Side-chain replacements in a nanobody against a clostridial tetratricopeptide repeat protein

A glutamate on one of the target's helices stood out in the modelled site, where the binder met it with a salt bridge, a hydrogen bond and a rim of hydrophobic side chains. The target was a tetratricopeptide repeat protein from Clostridia, and the binder was a nanobody (VHH). All structures and effects on binding reported here were computed, not measured.

Target sequence: MLKKKLRGKSKFLKKMNELMEIYSRNQDTAFAYRELLGLESMIRYEGEQAMFDLNKASLLYDMGRYREAETVLKQIPSINPTFDAMCESLRFKLLEVR

Starting nanobody: QLQLVESGGGLVQPGGSLRLSCEASGFTVSRYIMGWYRQAPGKQRELVAYISPRGITKYADSVKGRFTISRDNAKNTVYLQMNSLRPEDTAIYYCAKLDFRFFGRMYIYWGKGTPVTVSS

The two are predicted to dock like this:
């Protein structure tokens, strides 16, 4: 069961940020997706789950797996306006490809 | 060349109204999430409102019910109607284009800003 509020440092977020940096350089979507899934067991908080899901949906979109990306995106709760803007941006990109 | 130009800021009394405009060039506003941010002295820039290509709007809790974001696609312009202004709304207001490019990354393109002062 996920806790509601992150306390202290997050190993999950640290690893995810490192993966995002690697992806920004090599654009290896399949590798990034496999590595991201490997971080799932490190999730402890609702905010980490939301960020994991957004990044999972984004990678699925980049891979052309649009239906799967949409399914994941629908599960993401509203967090704050900035995070919600990222989700809405991806939602629009998914609508353009349908 | 991408450009965002805000206007409509100024000095207004508490309870007053202002309408901010953001004229965009170099891209089509209706294809991106467009937002208004504000930055008070010594504070971090914060999202005030956004409007999505589908017309979905969202607001910071501090401005809900008082501010309205809208878009005129023919003029490639985004607006922020600010009603019932309070001293705490005093800030430089920035138009922004939000461009989600990479997993976990969003690029924000800023306008020059337009100052708003709410003061007796």
């Amino acid at each position: 069961m996920l806790k509601k509020k992150l306390r202290g440092k997050s190993k999950f977020l640290k690893k995810m940020n490192e993966l995002m940096e690697i992806y920004s350089r090599n654009q290896d979507t399949a590798f990034a997706y496999r590595e991201l899934l490997g971080l799932e067991s490190m999730i402890r908080y609702e905010g980490e789950q939301a960020m994991f899901d957004l990044n999972k949906a984004s990678l699925l979109y980049d891979m052309g797996r649009y239906r799967e990306a949409e399914t994941v995106l629908k599960q993401i709760p509203s967090i704050n306006p900035t995070f919600d803007a990222m989700c809405e941006s991806l939602r629009f990109k998914l609508l353009e490809v349908r | 060349q991408l450009q965002l130009v805000e206007s409509g800021g100024g000095l207004v009394q508490p309870g007053g109204s202002l309408r901010l405009s953001c004229e965009a060039s170099g891209f089509t506003v209706s294809r991106y999430i467009m937002g208004w941010y504000r930055q008070a002295p010594g504070k971090q820039r914060e999202l005030v409102a956004y409007i999505s290509p589908r017309g979905i709007t969202k607001y910071a809790d501090s401005v809900k019910g008082r501010f309205t974001i809208s878009r005129d696609n023919a003029k490639n312009t985004v607006y922020l109607q600010m009603n019932s202004l309070r001293p705490e709304d005093t800030a430089i207001y920035y138009c922004a284009k939000l461009d989600f490019r990479f997993f976990g990354r969003m690029y924000i393109y800023w306008g020059k800003g337009t100052p708003v002062t709410v003061s007796s």

Residues are numbered sequentially along each chain, without an antibody numbering scheme. The glutamate, target Glu88, lay against binder Ile33 of CDR1 and Tyr50, Ser52, Arg54 and Ile56 of CDR2. CDR3 covered a more hydrophobic surface that included target Met20, Tyr23, Leu59 and Met86. Each step made one replacement in the best design so far, called the parent.

Step 1. Y50R replaced a CDR2 tyrosine that rested against target Asp84, Ala85 and Glu88. The resulting complex was predicted to be looser than the parent's, and Tyr50 stayed. The variant could not be placed reliably on the target, so its contacts were unknown. Nearby acidic residues might seem to invite an arginine, but the ring's packing was probably worth more.

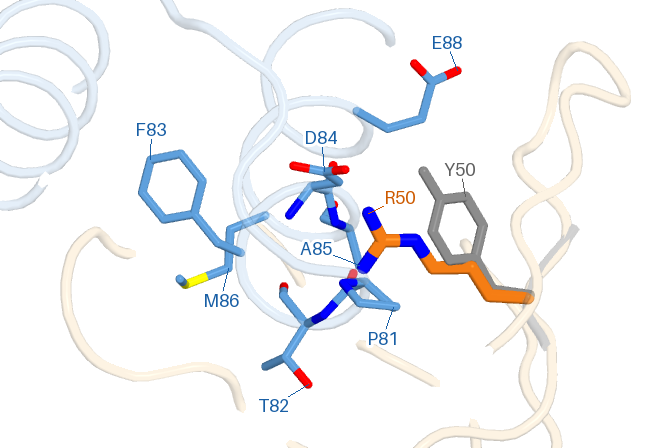
Y50R laid onto the parent's pose near target Asp84, Ala85 and Glu88, with the old side chain gray, the new one orange and target residues blue. Throughout, dashed lines are the polar contacts of just the one model drawn; the text counts only contacts that most of the models share.

Step 2. R105Q removed the charge from a CDR3 position that formed a salt bridge with target Glu21. Set against the parent, the variant was computed to be a roughly equivalent binder, and it was not adopted. Gln105 only grazed target Met20. The salt bridge apparently contributed little, as is common for ion pairs that compete with water.

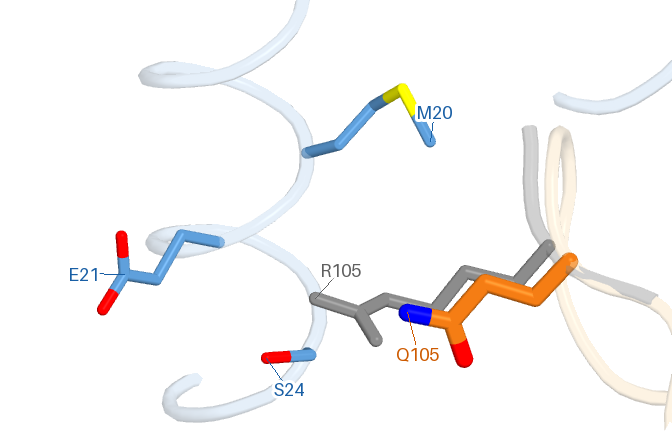
R105Q beside target Met20, Glu21 and Ser24.

Step 3. R31S shortened the CDR1 arginine that paired with target Glu96. With this replacement, the target was expected to find the nanobody a looser partner, and Arg31 was retained. No dependable binding geometry emerged. Serine has neither the reach nor the charge of arginine, which suggested that this salt bridge mattered more than the one to Glu21.

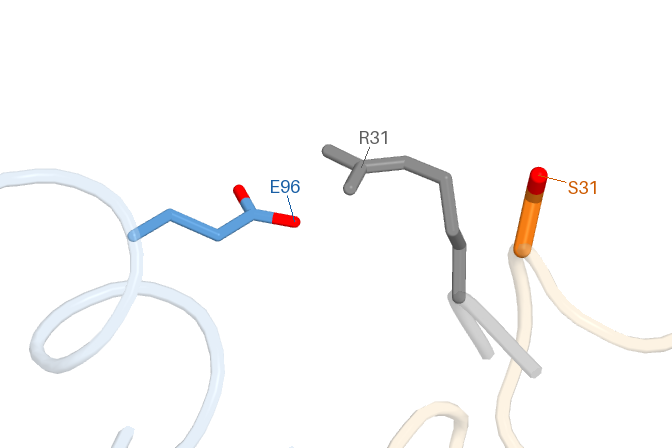
R31S beside target Glu96.

Step 4. F103G removed a CDR3 ring that lay against target Met20, Tyr23, Asn55 and Leu59. The modelled complex was looser than with the parent, and the replacement was dropped. The variant's position on the target was uncertain, but glycine would presumably leave this largely hydrophobic patch uncovered and make the loop more mobile.

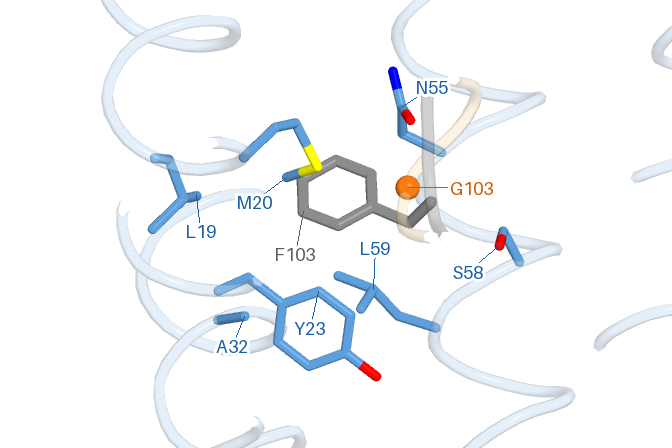
F103G among target Leu19, Met20, Tyr23, Asn55 and Leu59.

Step 5. G104D added an acidic side chain to the CDR3 glycine whose backbone hydrogen-bonded to target Asn55. The variant was predicted to bind more weakly than the parent, which kept its place. There was no trustworthy structure to interpret. Aspartate may have crowded the site or disfavored a backbone conformation open to glycine.

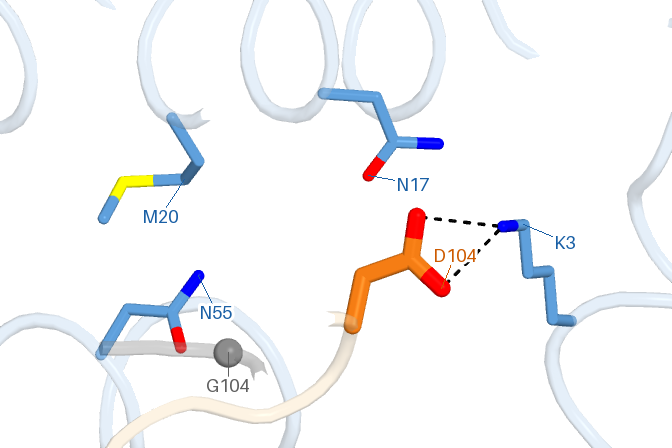
G104D near target Lys3, Asn17, Met20 and Asn55.

Step 6. F103Q put a polar amide in place of the ring that contacted target Met20, Tyr23, Asn55 and Leu59. This was computed to make the nanobody a looser partner, so the parent was unchanged. The binding geometry again remained unresolved. Glutamine offered more bulk than glycine, but was probably too polar for these neighbors.

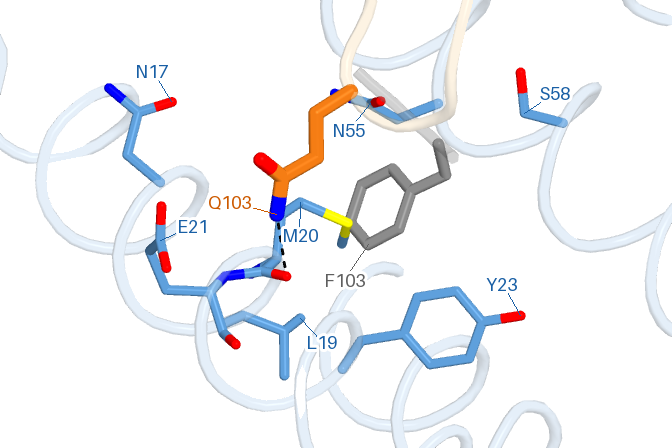
F103Q near target Leu19, Met20, Tyr23 and Asn55.

Step 7. F102G removed the adjacent CDR3 phenylalanine, which only brushed target Gln27 and Ser58. The complex was predicted to be far tighter, and the variant became the parent. Gly102 kept a marginal contact with Ser58. Elsewhere, binder Phe100 gained packing against target Leu54, while binder Tyr50 lost its packing against Glu88. These small shifts did not fully explain so large a gain. Shedding a poorly engaged ring, or gaining backbone freedom, may have let the loop settle better.

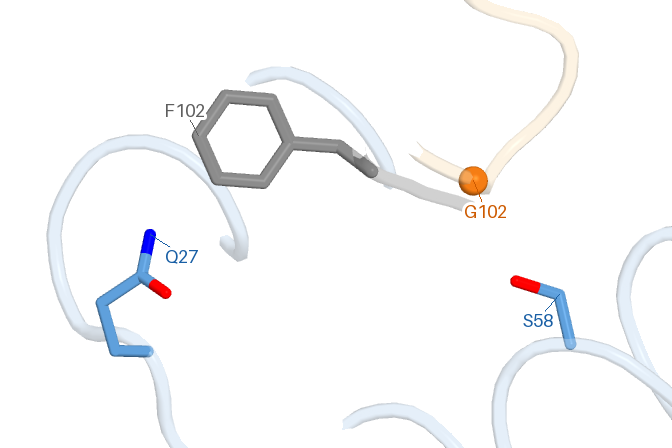
F102G beside target Gln27 and Ser58.

Step 8. F103M exchanged the ring, now lying among target Leu19, Met20, Tyr23, Asn55 and Leu59, for a flexible thioether. Against the parent, the variant was modelled as a stronger binder, and it was carried forward. Met103 touched the same residues. Binder Leu47 gained contact with target Thr82, and binder Arg105 with Tyr23, although backbone hydrogen bonds from binder Phe100 to target Lys93 and from binder Gly104 to Asn55 disappeared. Methionine probably preserved the hydrophobic contact while conforming more readily to the surface.

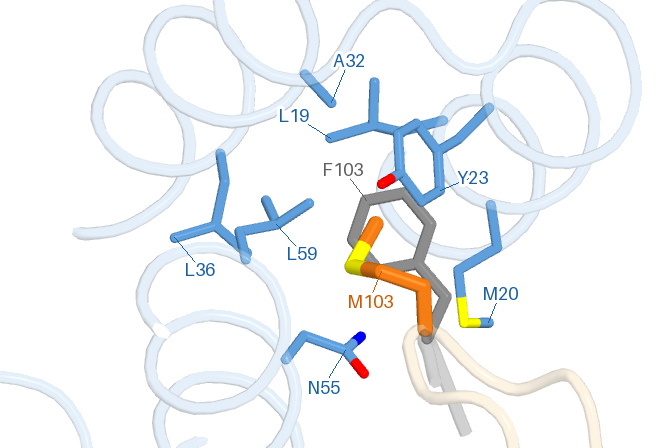
F103M among target Leu19, Met20, Tyr23, Asn55 and Leu59.

Step 9. F100Y added a hydroxyl to the CDR3 ring that sat against target Leu54, Met86 and Ser89. The target was expected to find this nanobody a tighter partner, and it became the parent. Tyr100 had the same packing partners and no new hydrogen bond, so the contacts left the gain unexplained.

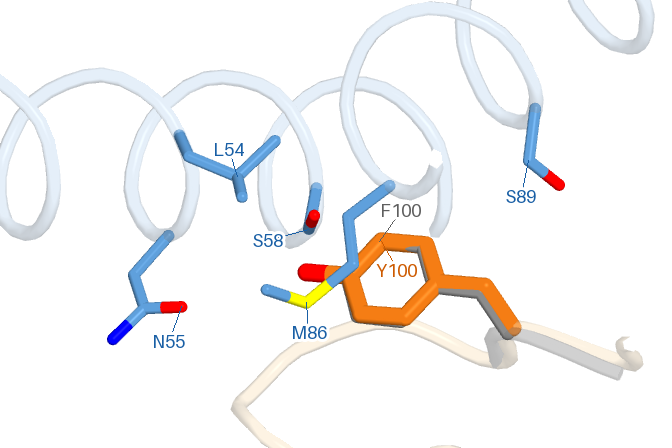
F100Y near target Leu54, Ser58, Met86 and Ser89.

Step 10. S52Y enlarged a CDR2 serine that both touched target Glu88 and hydrogen-bonded to it. The computed complex was looser than the parent's, and Ser52 stayed. Tyr52 leaned on target Ala85 and Glu88 without that bond. Binder Ile33 lost its packing with Glu88, binder Leu47 its contact with target Thr82, and binder Tyr50 a hydrogen bond that it made in the parent to the backbone of target Asp84. The bulky ring seemed to have displaced its neighbors.

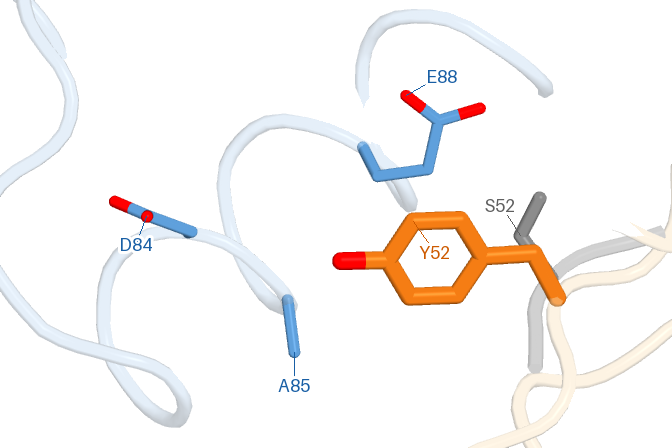
S52Y beside target Asp84, Ala85 and Glu88.

Step 11. Y50N replaced the tyrosine that now spanned target Pro81, Asp84, Ala85 and Glu88 and bonded to the Asp84 backbone. The variant was predicted to be a far weaker binder than the parent and was discarded. Asn50 scarcely reached Pro81 and Ala85. Glu88 lost its packing with binder Ile33 and its hydrogen bond with binder Ser52, and binder Leu47 parted from target Thr82. A new backbone hydrogen bond from binder Met103 to target Ser58 did not compensate. The tyrosine probably helped to seat this whole side of the interface.

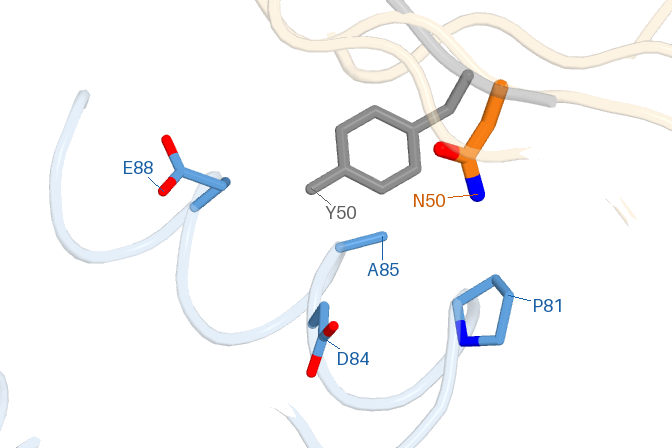
Y50N near target Pro81, Asp84, Ala85 and Glu88.

Step 12. Y100V substituted a short, branched side chain for the ring on target Leu54, Met86 and Ser89. This was expected to give the target a much looser partner, and Tyr100 was retained. Val100 still met Met86 and Ser89 but fell short of Leu54. Binder Gly104 regained its bond to target Asn55, and binder Arg105 left target Tyr23 to pair with Glu21. Hydrophobicity alone appeared insufficient without the reach and breadth of a ring.

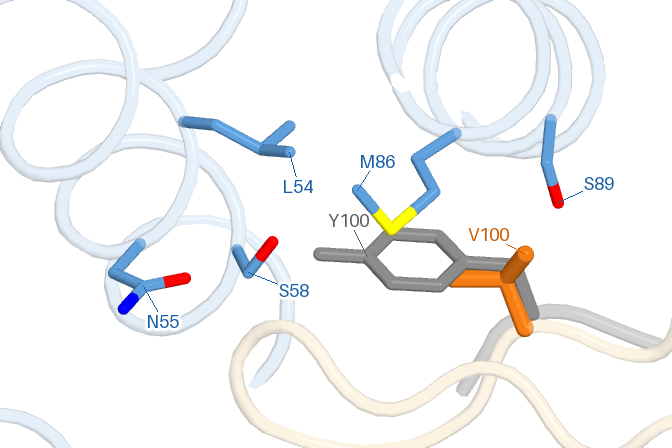
Y100V near target Leu54, Met86 and Ser89.

Step 13. Y50R recurred in the current parent, replacing the ring that covered target Pro81, Asp84, Ala85 and Glu88 and bonded to the Asp84 backbone. The complex was modelled as far looser, and the parent stood. This time the contacts could be read: Arg50 touched Ala85 and formed a salt bridge with Glu88. However, binder Leu47 came away from target Pro81 and Thr82, and binder Ser52 lost its packing with Glu88. Together with Y50N, this suggested that neither a complementary charge nor a small amide could stand in for the tyrosine.

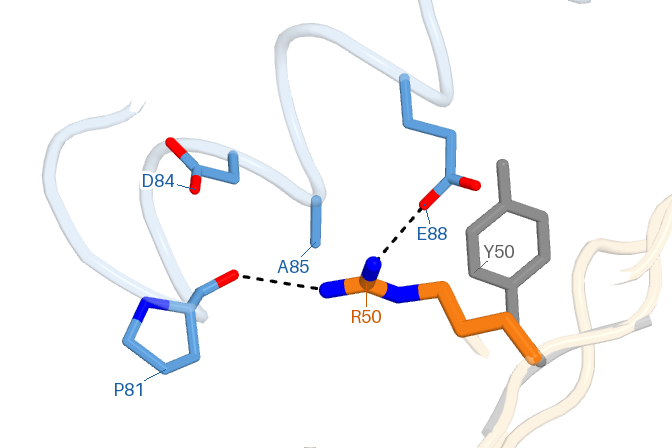
Y50R near target Pro81, Asp84, Ala85 and Glu88, with the parent laid onto the variant's pose.

Step 14. Y59R changed a CDR2 tyrosine in glancing contact with target Pro81. Compared with the parent, the variant was predicted to bind about equally well, and it was not taken up. Arg59 likewise only skimmed Pro81, while binder Ile33 lost its packing against target Ala85. The position was probably too peripheral for the change to matter.

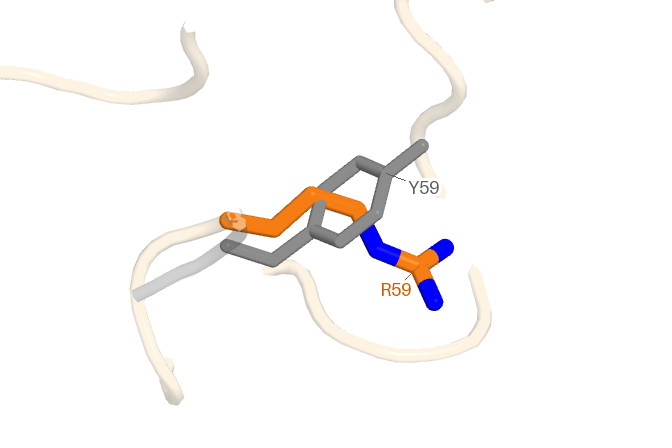
Y59R, with no target residue close enough to be drawn.

Step 15. M103N placed a short amide where methionine had nestled among target Leu19, Met20, Tyr23, Asn55 and Leu59. The nanobody was computed to become a far looser partner, and Met103 stayed. Asn103 made only faint contact with target Met20, Ser24 and Asn55. Binder Tyr100 gained a hydrogen bond to target Ser58, and binder Arg105 traded Tyr23 for a salt bridge with target Glu21, while binder Leu47 and Tyr50 lost packing against target Thr82 and Glu88, respectively. As with glycine and glutamine, the likely cost was the loss of a sizeable nonpolar side chain.

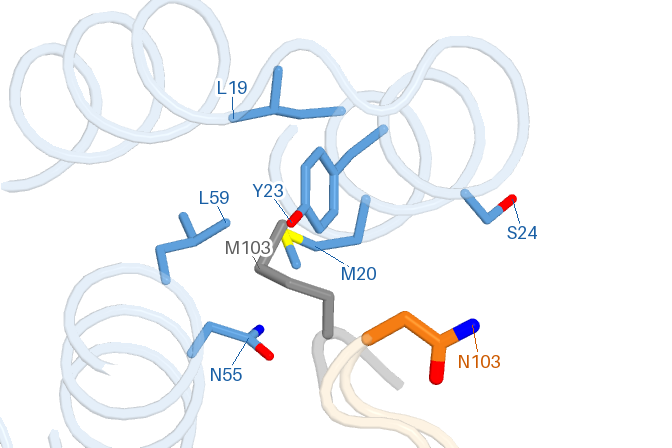
M103N among target Leu19, Met20, Tyr23, Ser24, Asn55 and Leu59.

Step 16. P53F replaced the CDR2 proline that rested on target Phe92. The predicted complex was much looser than the parent's, and the replacement was rejected. Phe53 reached target Arg91 and Leu95 as well as Phe92. However, the hydrogen bonds from binder Tyr50 to the target Asp84 backbone and from binder Ser52 to Glu88 were lost, as was the packing of binder Arg54 against Leu95. Proline's compact, rigid ring may have held CDR2 in the shape those contacts required.

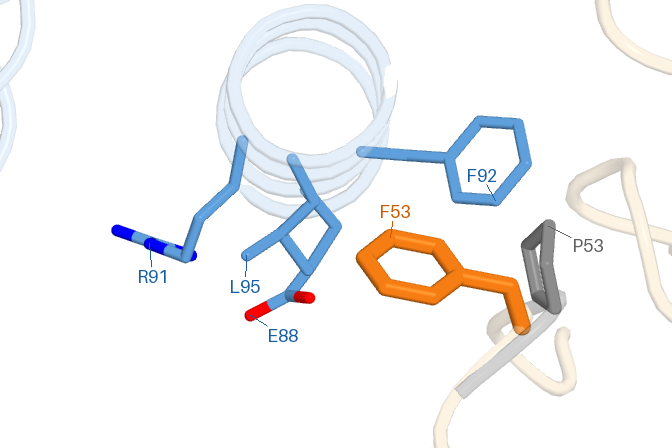
P53F near target Glu88, Arg91, Phe92 and Leu95.

The best design carried F100Y+F102G+F103M, all in CDR3. It was predicted to bind far more strongly than the starting nanobody, and its interface was modelled with confidence.

Final sequence: QLQLVESGGGLVQPGGSLRLSCEASGFTVSRYIMGWYRQAPGKQRELVAYISPRGITKYADSVKGRFTISRDNAKNTVYLQMNSLRPEDTAIYYCAKLDYRGMGRMYIYWGKGTPVTVSS

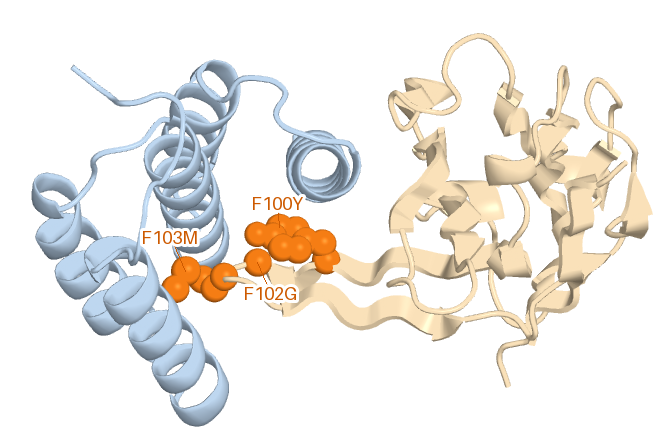
The whole final complex, with the target pale blue, the binder pale orange and the side chains changed by F100Y+F102G+F103M as orange spheres.

In CDR3, the predictions favored a sizeable nonpolar side chain at binder position 103, methionine over phenylalanine, against target Leu19, Met20, Tyr23 and Leu59. At position 100 they favored an aromatic ring, tyrosine over phenylalanine, spanning target Leu54, Met86 and Ser89. Glycine was preferred to phenylalanine at 102, the largest gain, and to aspartate at 104.

Around target Glu88, they favored the original CDR2 arrangement: Tyr50 for broad packing and a backbone hydrogen bond, Ser52 as a small hydrogen-bond donor, and Pro53 against target Phe92. In CDR1, Arg31 was worth keeping opposite target Glu96. Binder Arg54 and Lys58 also formed salt bridges, with target Glu88 and Asp84, but were never varied, whereas binder positions 59 and 105 each tolerated the replacement tried. The predictions weighed against small or polar residues at 103, loss of the ring at 50 or 100, and added bulk at 52 or 53, even when such changes brought a new salt bridge, hydrogen bond or packing contact.